The target is a SprT-like domain-containing protein.

Target sequence: MPRTKSLAMLIQQHGDERGYKPNLKKIPLVYKILNRQLFKNQLKKMPKIMVRRMHGALGLFEFNPYALKYCHQITLHHKFKNFREFVEILGHEMVHYYQKLILKQNSARHNKEFYSFKKKFEKLGLNLKRVYQ

Starting binder sequence: MAELKEFTEAEKAGFTPEMRRALEYKRTASADEIRFRIRMVESHVEDNRGRPGFDSRDPLRLIENLRRILRAKE

This is the structural model for those sequences.
Amino acid sequence: MPRTKSLAMLIQQHGDERGYKPNLKKIPLVYKILNRQLFKNQLKKMPKIMVRRMHGALGLFEFNPYALKYCHQITLHHKFKNFREFVEILGHEMVHYYQKLILKQNSARHNKEFYSFKKKFEKLGLNLKRVYQ
Amino acid sequence: MAELKEFTEAEKAGFTPEMRRALEYKRTASADEIRFRIRMVESHVEDNRGRPGFDSRDPLRLIENLRRILRAKE
Repeated sequence: MPRTKSLAMLIQQHGDERGYKPNLKKIPLVYKILNRQLFKNQLKKMPKIMVRRMHGALGLFEFNPYALKYCHQITLHHKFKNFREFVEILGHEMVHYYQKLILKQNSARHNKEFYSFKKKFEKLGLNLKRVYQ
Repeated sequence: MAELKEFTEAEKAGFTPEMRRALEYKRTASADEIRFRIRMVESHVEDNRGRPGFDSRDPLRLIENLRRILRAKE
């Protein structure tokens, strides 16, 4: 019988184990869980997800008007301190996507609407920050 | 590869490869997908209006070209 694990339990049990390399096949699974638990499933049109070596940032949410299938893209750094940080960064970029897609505002802003998600993140054992170091 | 029959040869000669590729792809998309892209490009232009280094000409041209494809789909 498959066991049900919540993302919060996975973060509690394994979230601080040192070193995490995101897996392109697993990122959509985490995205779907975050979308359900943080965004009421309103972000069903998943952005293009890329993983690469980044400089100066761990994640980036971008719009490309010339993109083929997906005009929104989330780029994630190829290594994270741990799984918790990876989930925090993915969720952080998804808040920007929510601001753009649902709230129809400038998604680069770390404003009142951005921080309204902080309590929801905390319920999952995550911290929503403006800057990740 | 979808032909760009909505456009003259002179117009197509002016397309960058990036523009041509995007338009060819969207010719096979639903009208709703094209409307969504137009809305997102419009929002993008408005968000960046007046910012140094932002050139609105290319995305506005994309909007116009997508509208022509959309009208052809009815």

All structures and effects on binding described here are computed predictions, not laboratory measurements.

## Candidate 1

The binder changes M to Y at position 19, R to L at position 37 and M to D at position 40, and ranks far worse than the start. Originally, M19 in helix 2 touches target Y66. In helix 3, R37 hydrogen-bonds to the backbone of target P65, A67 and L68, while M40 rests against target F63, C71 and H72. The candidate cannot be placed reliably on the target. Losing hydrogen-bond donors and pushing a charge into a largely nonpolar patch are both plausible causes.

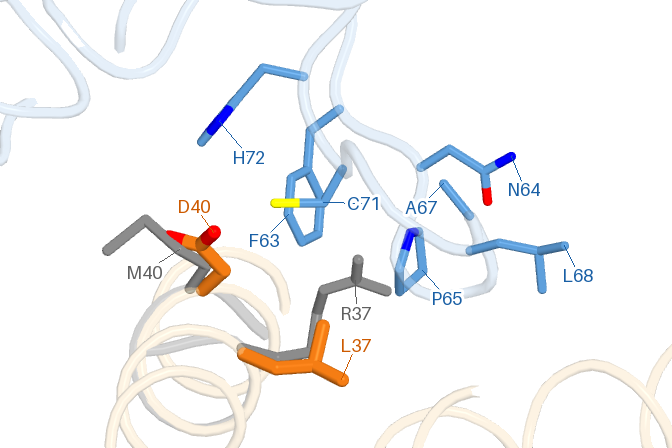
Binder changes R37 to L and M40 to D, overlaid on the earlier pose near target F63, P65 and H72, with old side chains gray, new ones orange and target residues blue. These views use one predicted model apiece and draw its polar contacts as dashes; some don't hold up in repeat predictions, and the text doesn't count them.

## Candidate 2

Changing E to R at position 18 is predicted to be neutral, so the start remains the working design. Both side chains lie against target Y66, suggesting that this helix 2 contact depends little on charge.

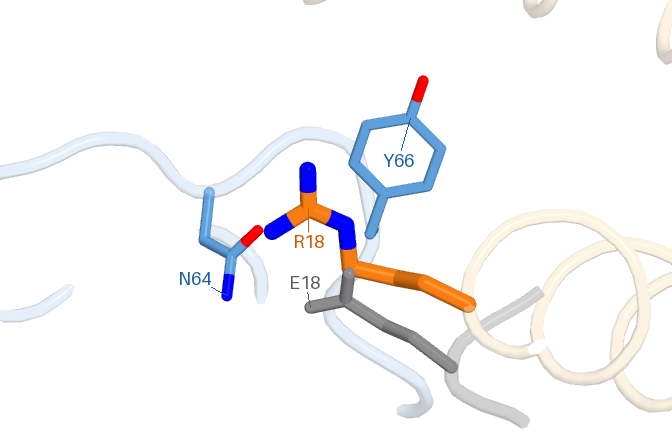
Binder E18 to R, with target N64 and Y66.

## Candidate 3

With L to I at position 62, the binder underperforms badly in silico. Its L62, in helix 4, fits against target P65 and Y66, but isoleucine yields no dependable arrangement. Both are hydrophobic, so shape may matter: isoleucine branches closer to the backbone and suits helices less well.

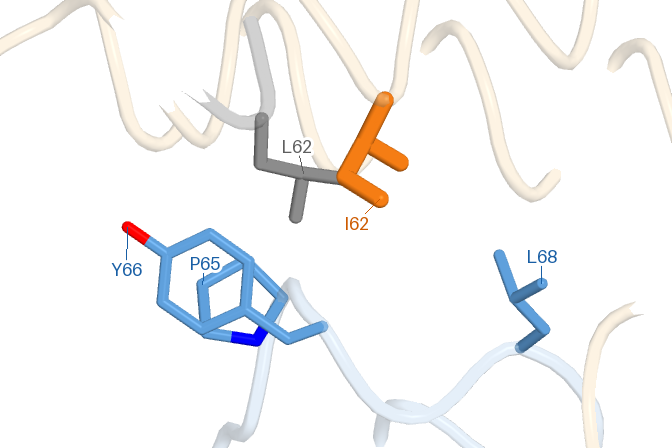
Binder L62 to I, beside target P65, Y66 and L68.

## Candidate 4

Changing K to M at position 26 ranks far better and gives a new working design. In helix 2, K26 only grazes target L68, and methionine makes no consistent target contact, so the contacts do not explain the gain. Later candidates all carry M26.

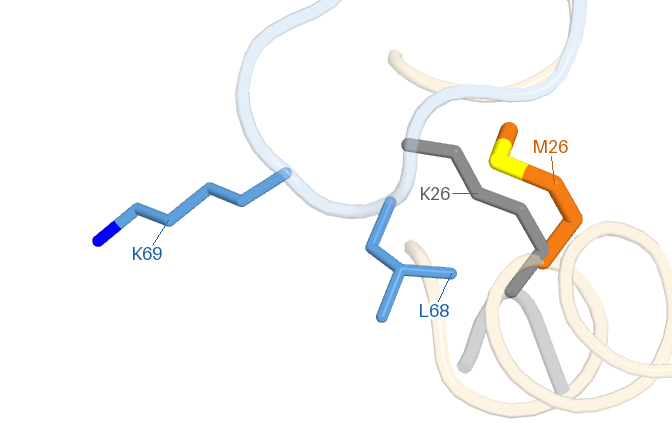
Binder K26 to M, near target L68 and K69.

## Candidate 5

Together, Y to Q at position 25, S to Q at position 43 and P to W at position 59 are predicted to be strongly deleterious. In the working design, Y25 (helix 2) lies against target L68 and K69, S43 (helix 3) hydrogen-bonds to target K100, and P59 (helix 4) brushes target Y66. The new complex is uncertain. Lost aromatic packing or tryptophan's bulk could contribute, but neither is isolated.

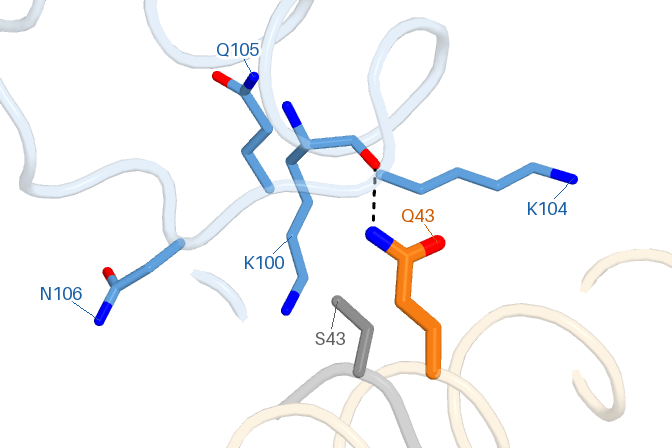
Binder S43 to Q, with target K100 and K104.

## Candidate 6

This candidate changes H to M at position 44, D to V at position 58 and L to D at position 62, and ranks far worse. Beforehand, binder H44 in helix 3 contacts target F63, and binder D58 in helix 4 has a backbone hydrogen bond with target Y66. No trustworthy placement emerges afterward. One possible cause is charged aspartate replacing the leucine that meets target P65 and Y66.

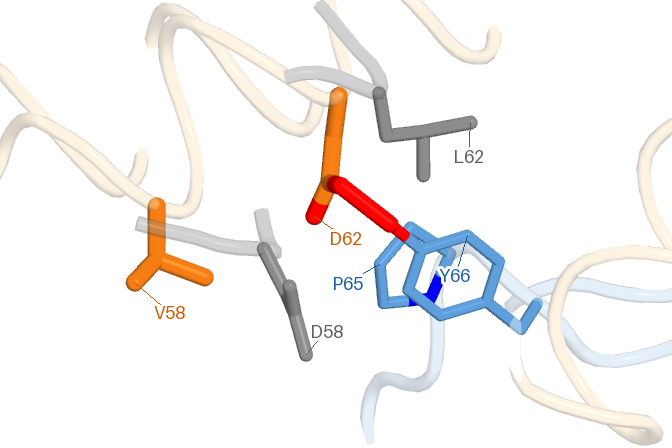
Binder L62 to D and D58 to V, by target P65 and Y66.

## Candidate 7

Combining V to Y at position 41, D to W at position 58 and L to W at position 62 underperforms severely in silico. Binder V41 in helix 3 normally nestles against target F63 and P65, while the other two positions meet target Y66. Three large rings may overcrowd this surface, though the model is too unsure of the complex to show it.

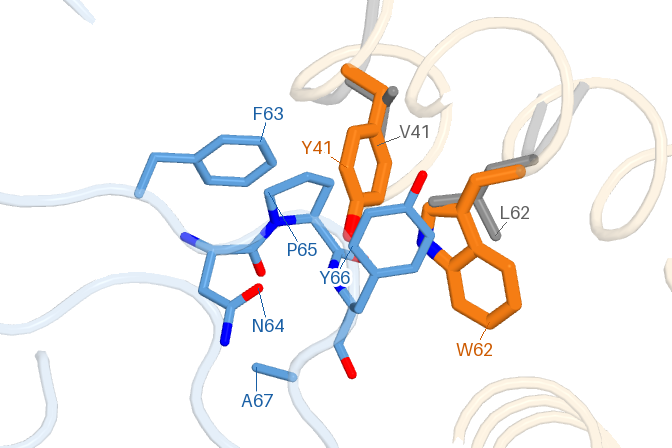
Binder V41 to Y and L62 to W, overlaid on the earlier pose beside target F63, P65 and Y66.

## Candidate 8

Changing E to A at position 46 leaves the ranking about level and is not kept. This helix 3 glutamate only skims target N106, and alanine has no lasting contact, so the side chain appears dispensable.

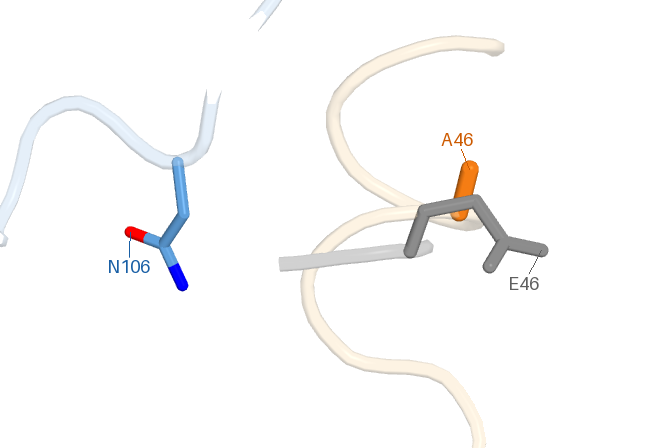
Binder E46 to A, near target N106.

## Candidate 9

The binder changes E to D at position 33, D to N at position 47 and L to I at position 62, and ranks far worse. In helix 3, E33 scarcely reaches target K69, while D47 forms a salt bridge with target K100 that neutral asparagine cannot reproduce. The new contacts are unresolved. Since I62 alone is strongly deleterious in candidate 3, this result does not establish that the bridge matters.

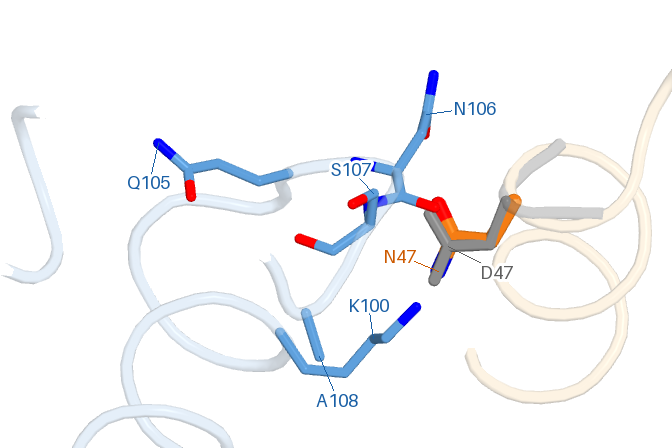
Binder D47 to N, overlaid on the earlier pose near target K100 and N106.

## Candidate 10

Changing E to Y at position 18, R to W at position 37 and M to L at position 40 is predicted to be highly deleterious. No convincing bound arrangement results. Tryptophan is unlikely to reproduce arginine's hydrogen bonds to the target backbone, and branched leucine may fit target F63 and H72 less well than flexible methionine. The individual effects remain unknown.

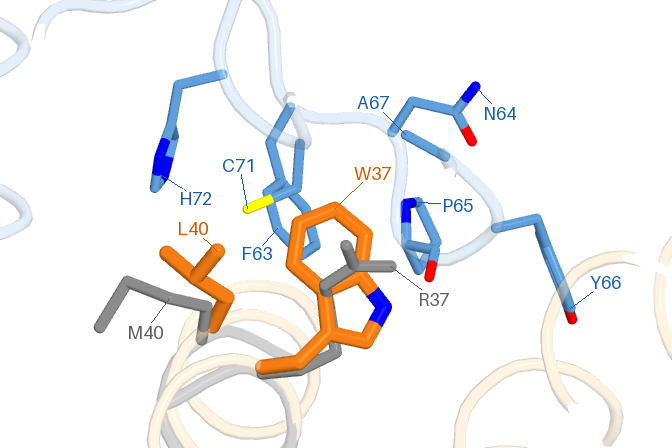
Binder R37 to W and M40 to L, overlaid on the earlier pose by target F63, P65 and H72.

## Candidate 11

On its own, R to M at position 37 ranks far worse. Methionine still touches target P65 and C71, but the hydrogen bonds to the loop backbone disappear. Elsewhere, binder M19, Y25 and F36 lose contact with target Y66, K69 and K45, respectively. Arginine can donate hydrogen bonds to several carbonyls at once, and probably anchors the binder in a way nonpolar packing cannot.

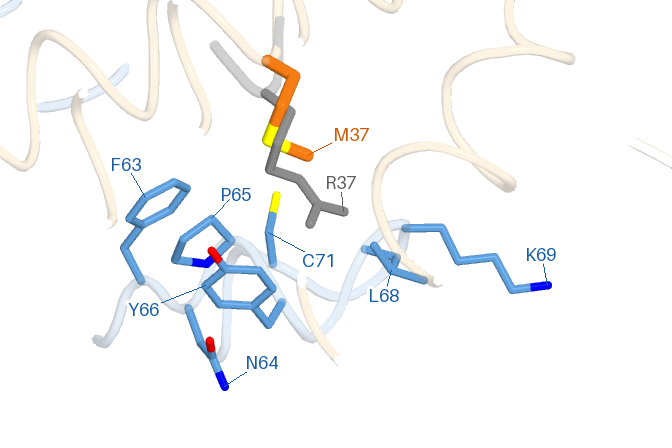
Binder R37 to M, with target P65, L68 and C71.

## Candidate 12

With R to E at position 21, Y to P at position 25 and M to S at position 40, the candidate underperforms greatly in silico. Binder R21 in helix 2 has only a glancing contact with target L68, whereas binder Y25 and M40 supply real packing. The candidate's placement is unreliable. Proline may disrupt helix 2, and small, polar serine may leave a gap beside target F63 and H72.

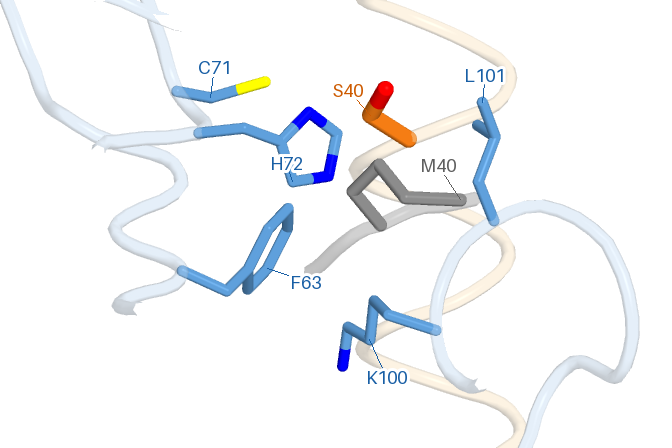
Binder M40 to S, near target F63, H72 and L101.

## Candidate 13

Changing F to H at position 36 ranks worse. From helix 3, phenylalanine lies against target K45, H72 and L101, while histidine keeps only a faint touch on L101. The smaller, more polar ring seems to fill this site poorly.

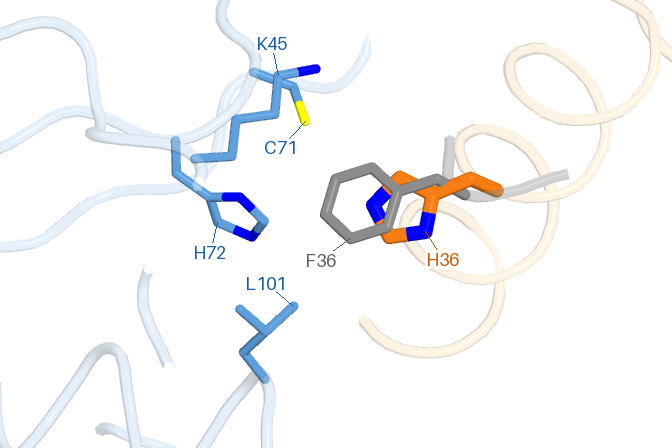
Binder F36 to H, among target K45, H72 and L101.

## Candidate 14

Alone, V to Y at position 41 is predicted to be strongly deleterious. Valine's fit against target F63 and P65 gives way to an uncertain complex, suggesting too little room for a large ring. This change could therefore be enough to account for candidate 7.

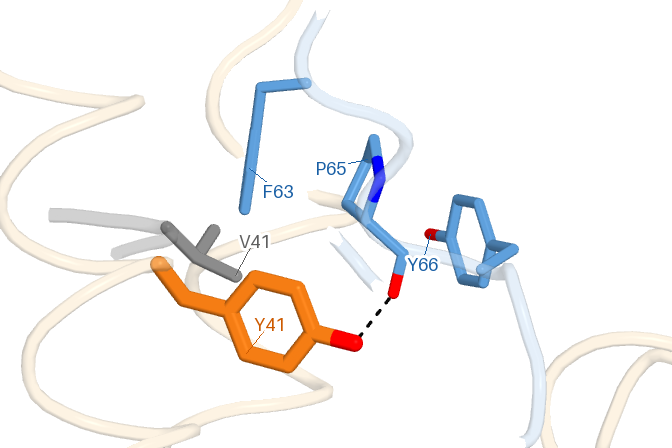
Binder V41 to Y, beside target F63, P65 and Y66.

## Candidate 15

The combination of A to G at position 2, E to R at position 18 and E to A at position 46 ranks about the same and is not adopted. Binder position 2 lies in a loop, with no stable target contact before or after. Binder R18 still meets target Y66 and binder A46 stays unengaged, matching their separate neutral results.

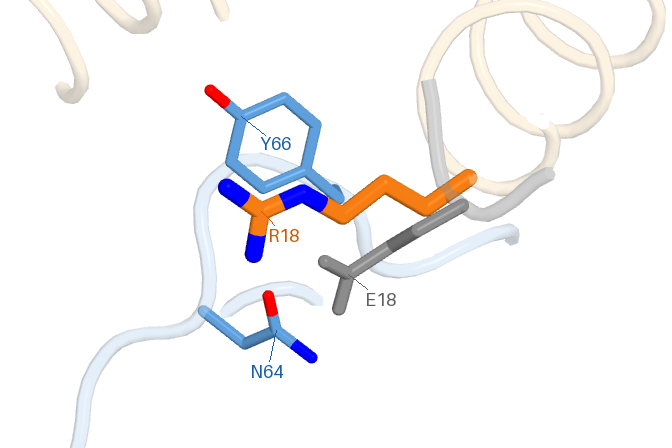
Binder E18 to R, near target N64 and Y66.

## Candidate 16

Changing F to Y at position 36 underperforms in silico. Tyrosine retains the packing against target K45 and L101, but hydrogen-bonds to target H72 instead of lying against it. A new hydrogen bond need not repay the cost of taking a hydroxyl out of water. As with histidine, added polarity seems unwelcome here.

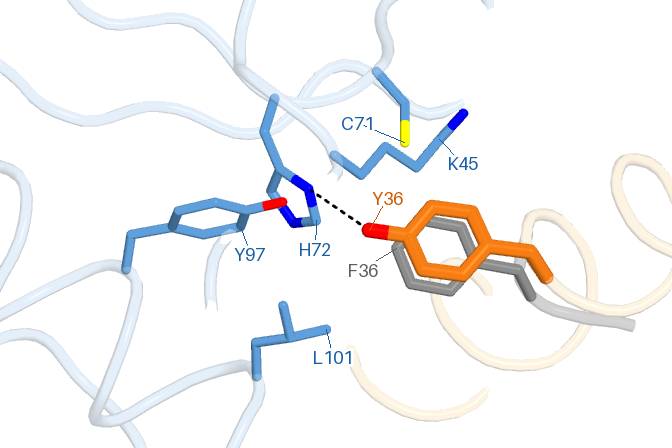
Binder F36 to Y, with target K45, H72 and L101.

## Candidate 17

The change of D to E at position 47 is predicted to be neutral, and the working design stands. The longer acid preserves the salt bridge to target K100 and reaches target Q105 as well as N106. Meanwhile, binder V41 loses target F63 and binder S43 loses its hydrogen bond, so gains and losses may cancel.

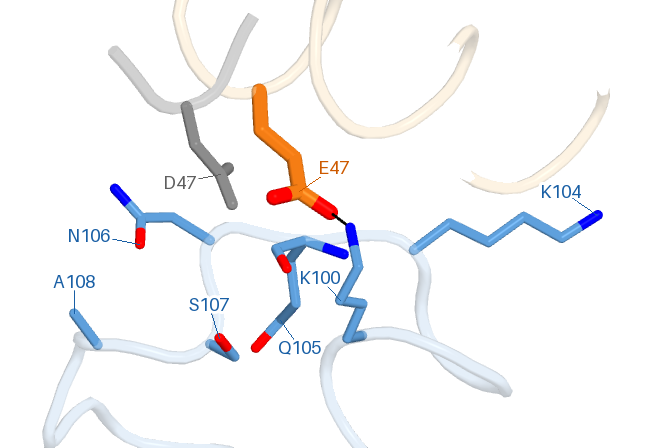
Binder D47 to E, by target K100, Q105 and N106.

## Candidate 18

This candidate changes E to D at position 18, F to L at position 36 and E to K at position 46, and ranks far worse. Binder D18 still touches target Y66, but neither L36 nor K46 engages the target consistently. Losing phenylalanine's packing is a plausible cause given the other results at position 36, although the accompanying changes may contribute.

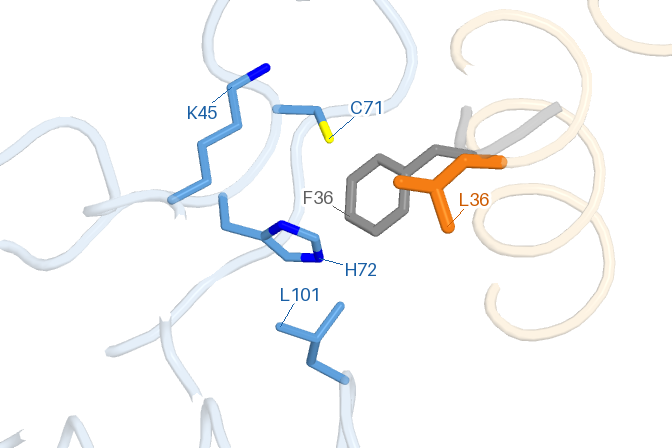
Binder F36 to L, near target K45, H72 and L101.

## Candidate 19

With E to R at position 18, S to Q at position 43 and P to I at position 59, the candidate outperforms the working design in silico and replaces it. Binder Q43 hydrogen-bonds to the backbone of target K100 and lies along target K100 and K104. Binder I59 settles against target Y66, which proline only brushed, and binder R18 keeps its contact there. Binder M19 loses target Y66, and binder D47 loses its salt bridge. The added packing may explain the gain, but no single change can take the credit.

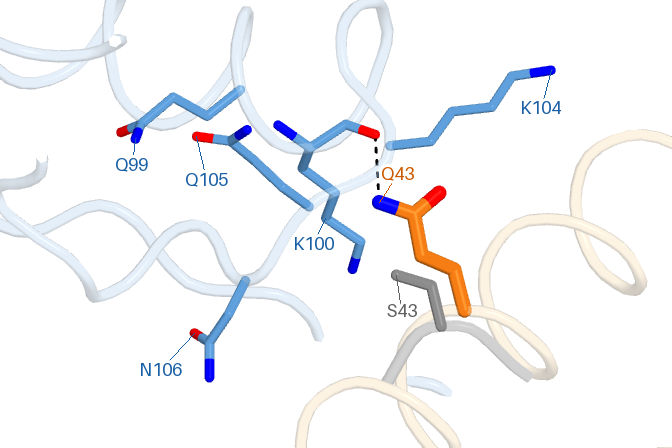
Binder S43 to Q, beside target K100, K104 and N106.

## The resulting design

Candidate 19 is the best overall, ranking far better than the start with a confidently predicted interface. It carries E to R at position 18, K to M at position 26, S to Q at position 43 and P to I at position 59.

Final binder sequence: MAELKEFTEAEKAGFTPRMRRALEYMRTASADEIRFRIRMVEQHVEDNRGRPGFDSRDILRLIENLRRILRAKE

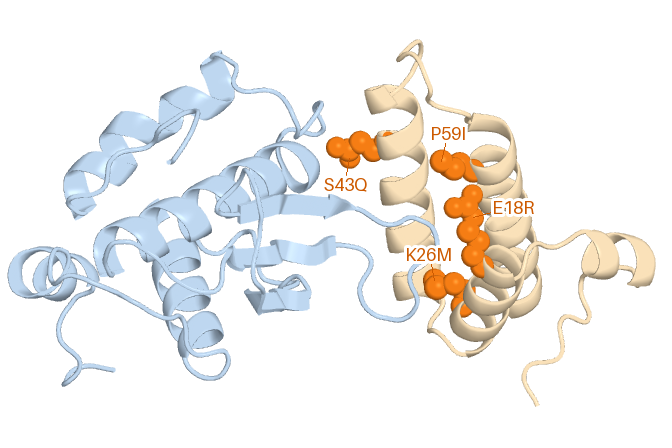
The final complex, with the target pale blue, the binder pale orange and side chains that differ from the start as orange spheres.

## What the predictions favor

The predictions favor a binder whose helix 3 carries the interface while helices 2 and 4 flank the target loop around Y66. Single changes support arginine at binder position 37 to hydrogen-bond that loop's backbone, nonpolar phenylalanine at 36, compact valine at 41 and leucine at 62. Methionine is strongly favored over lysine at 26, for reasons the contacts do not reveal.

Combined changes give weaker support for keeping the binder's aromatic Y25 and hydrophobic M40, and for a longer polar side chain at 43 alongside a hydrophobic one at 59. Binder position 18 tolerates either charge, 46 accepts alanine, and 47 accepts either acid.

The changes to avoid, by these predictions, are those that remove the hydrogen-bond donors at binder position 37, add polarity at 36, put a large ring at 41 or shift the branching at 62.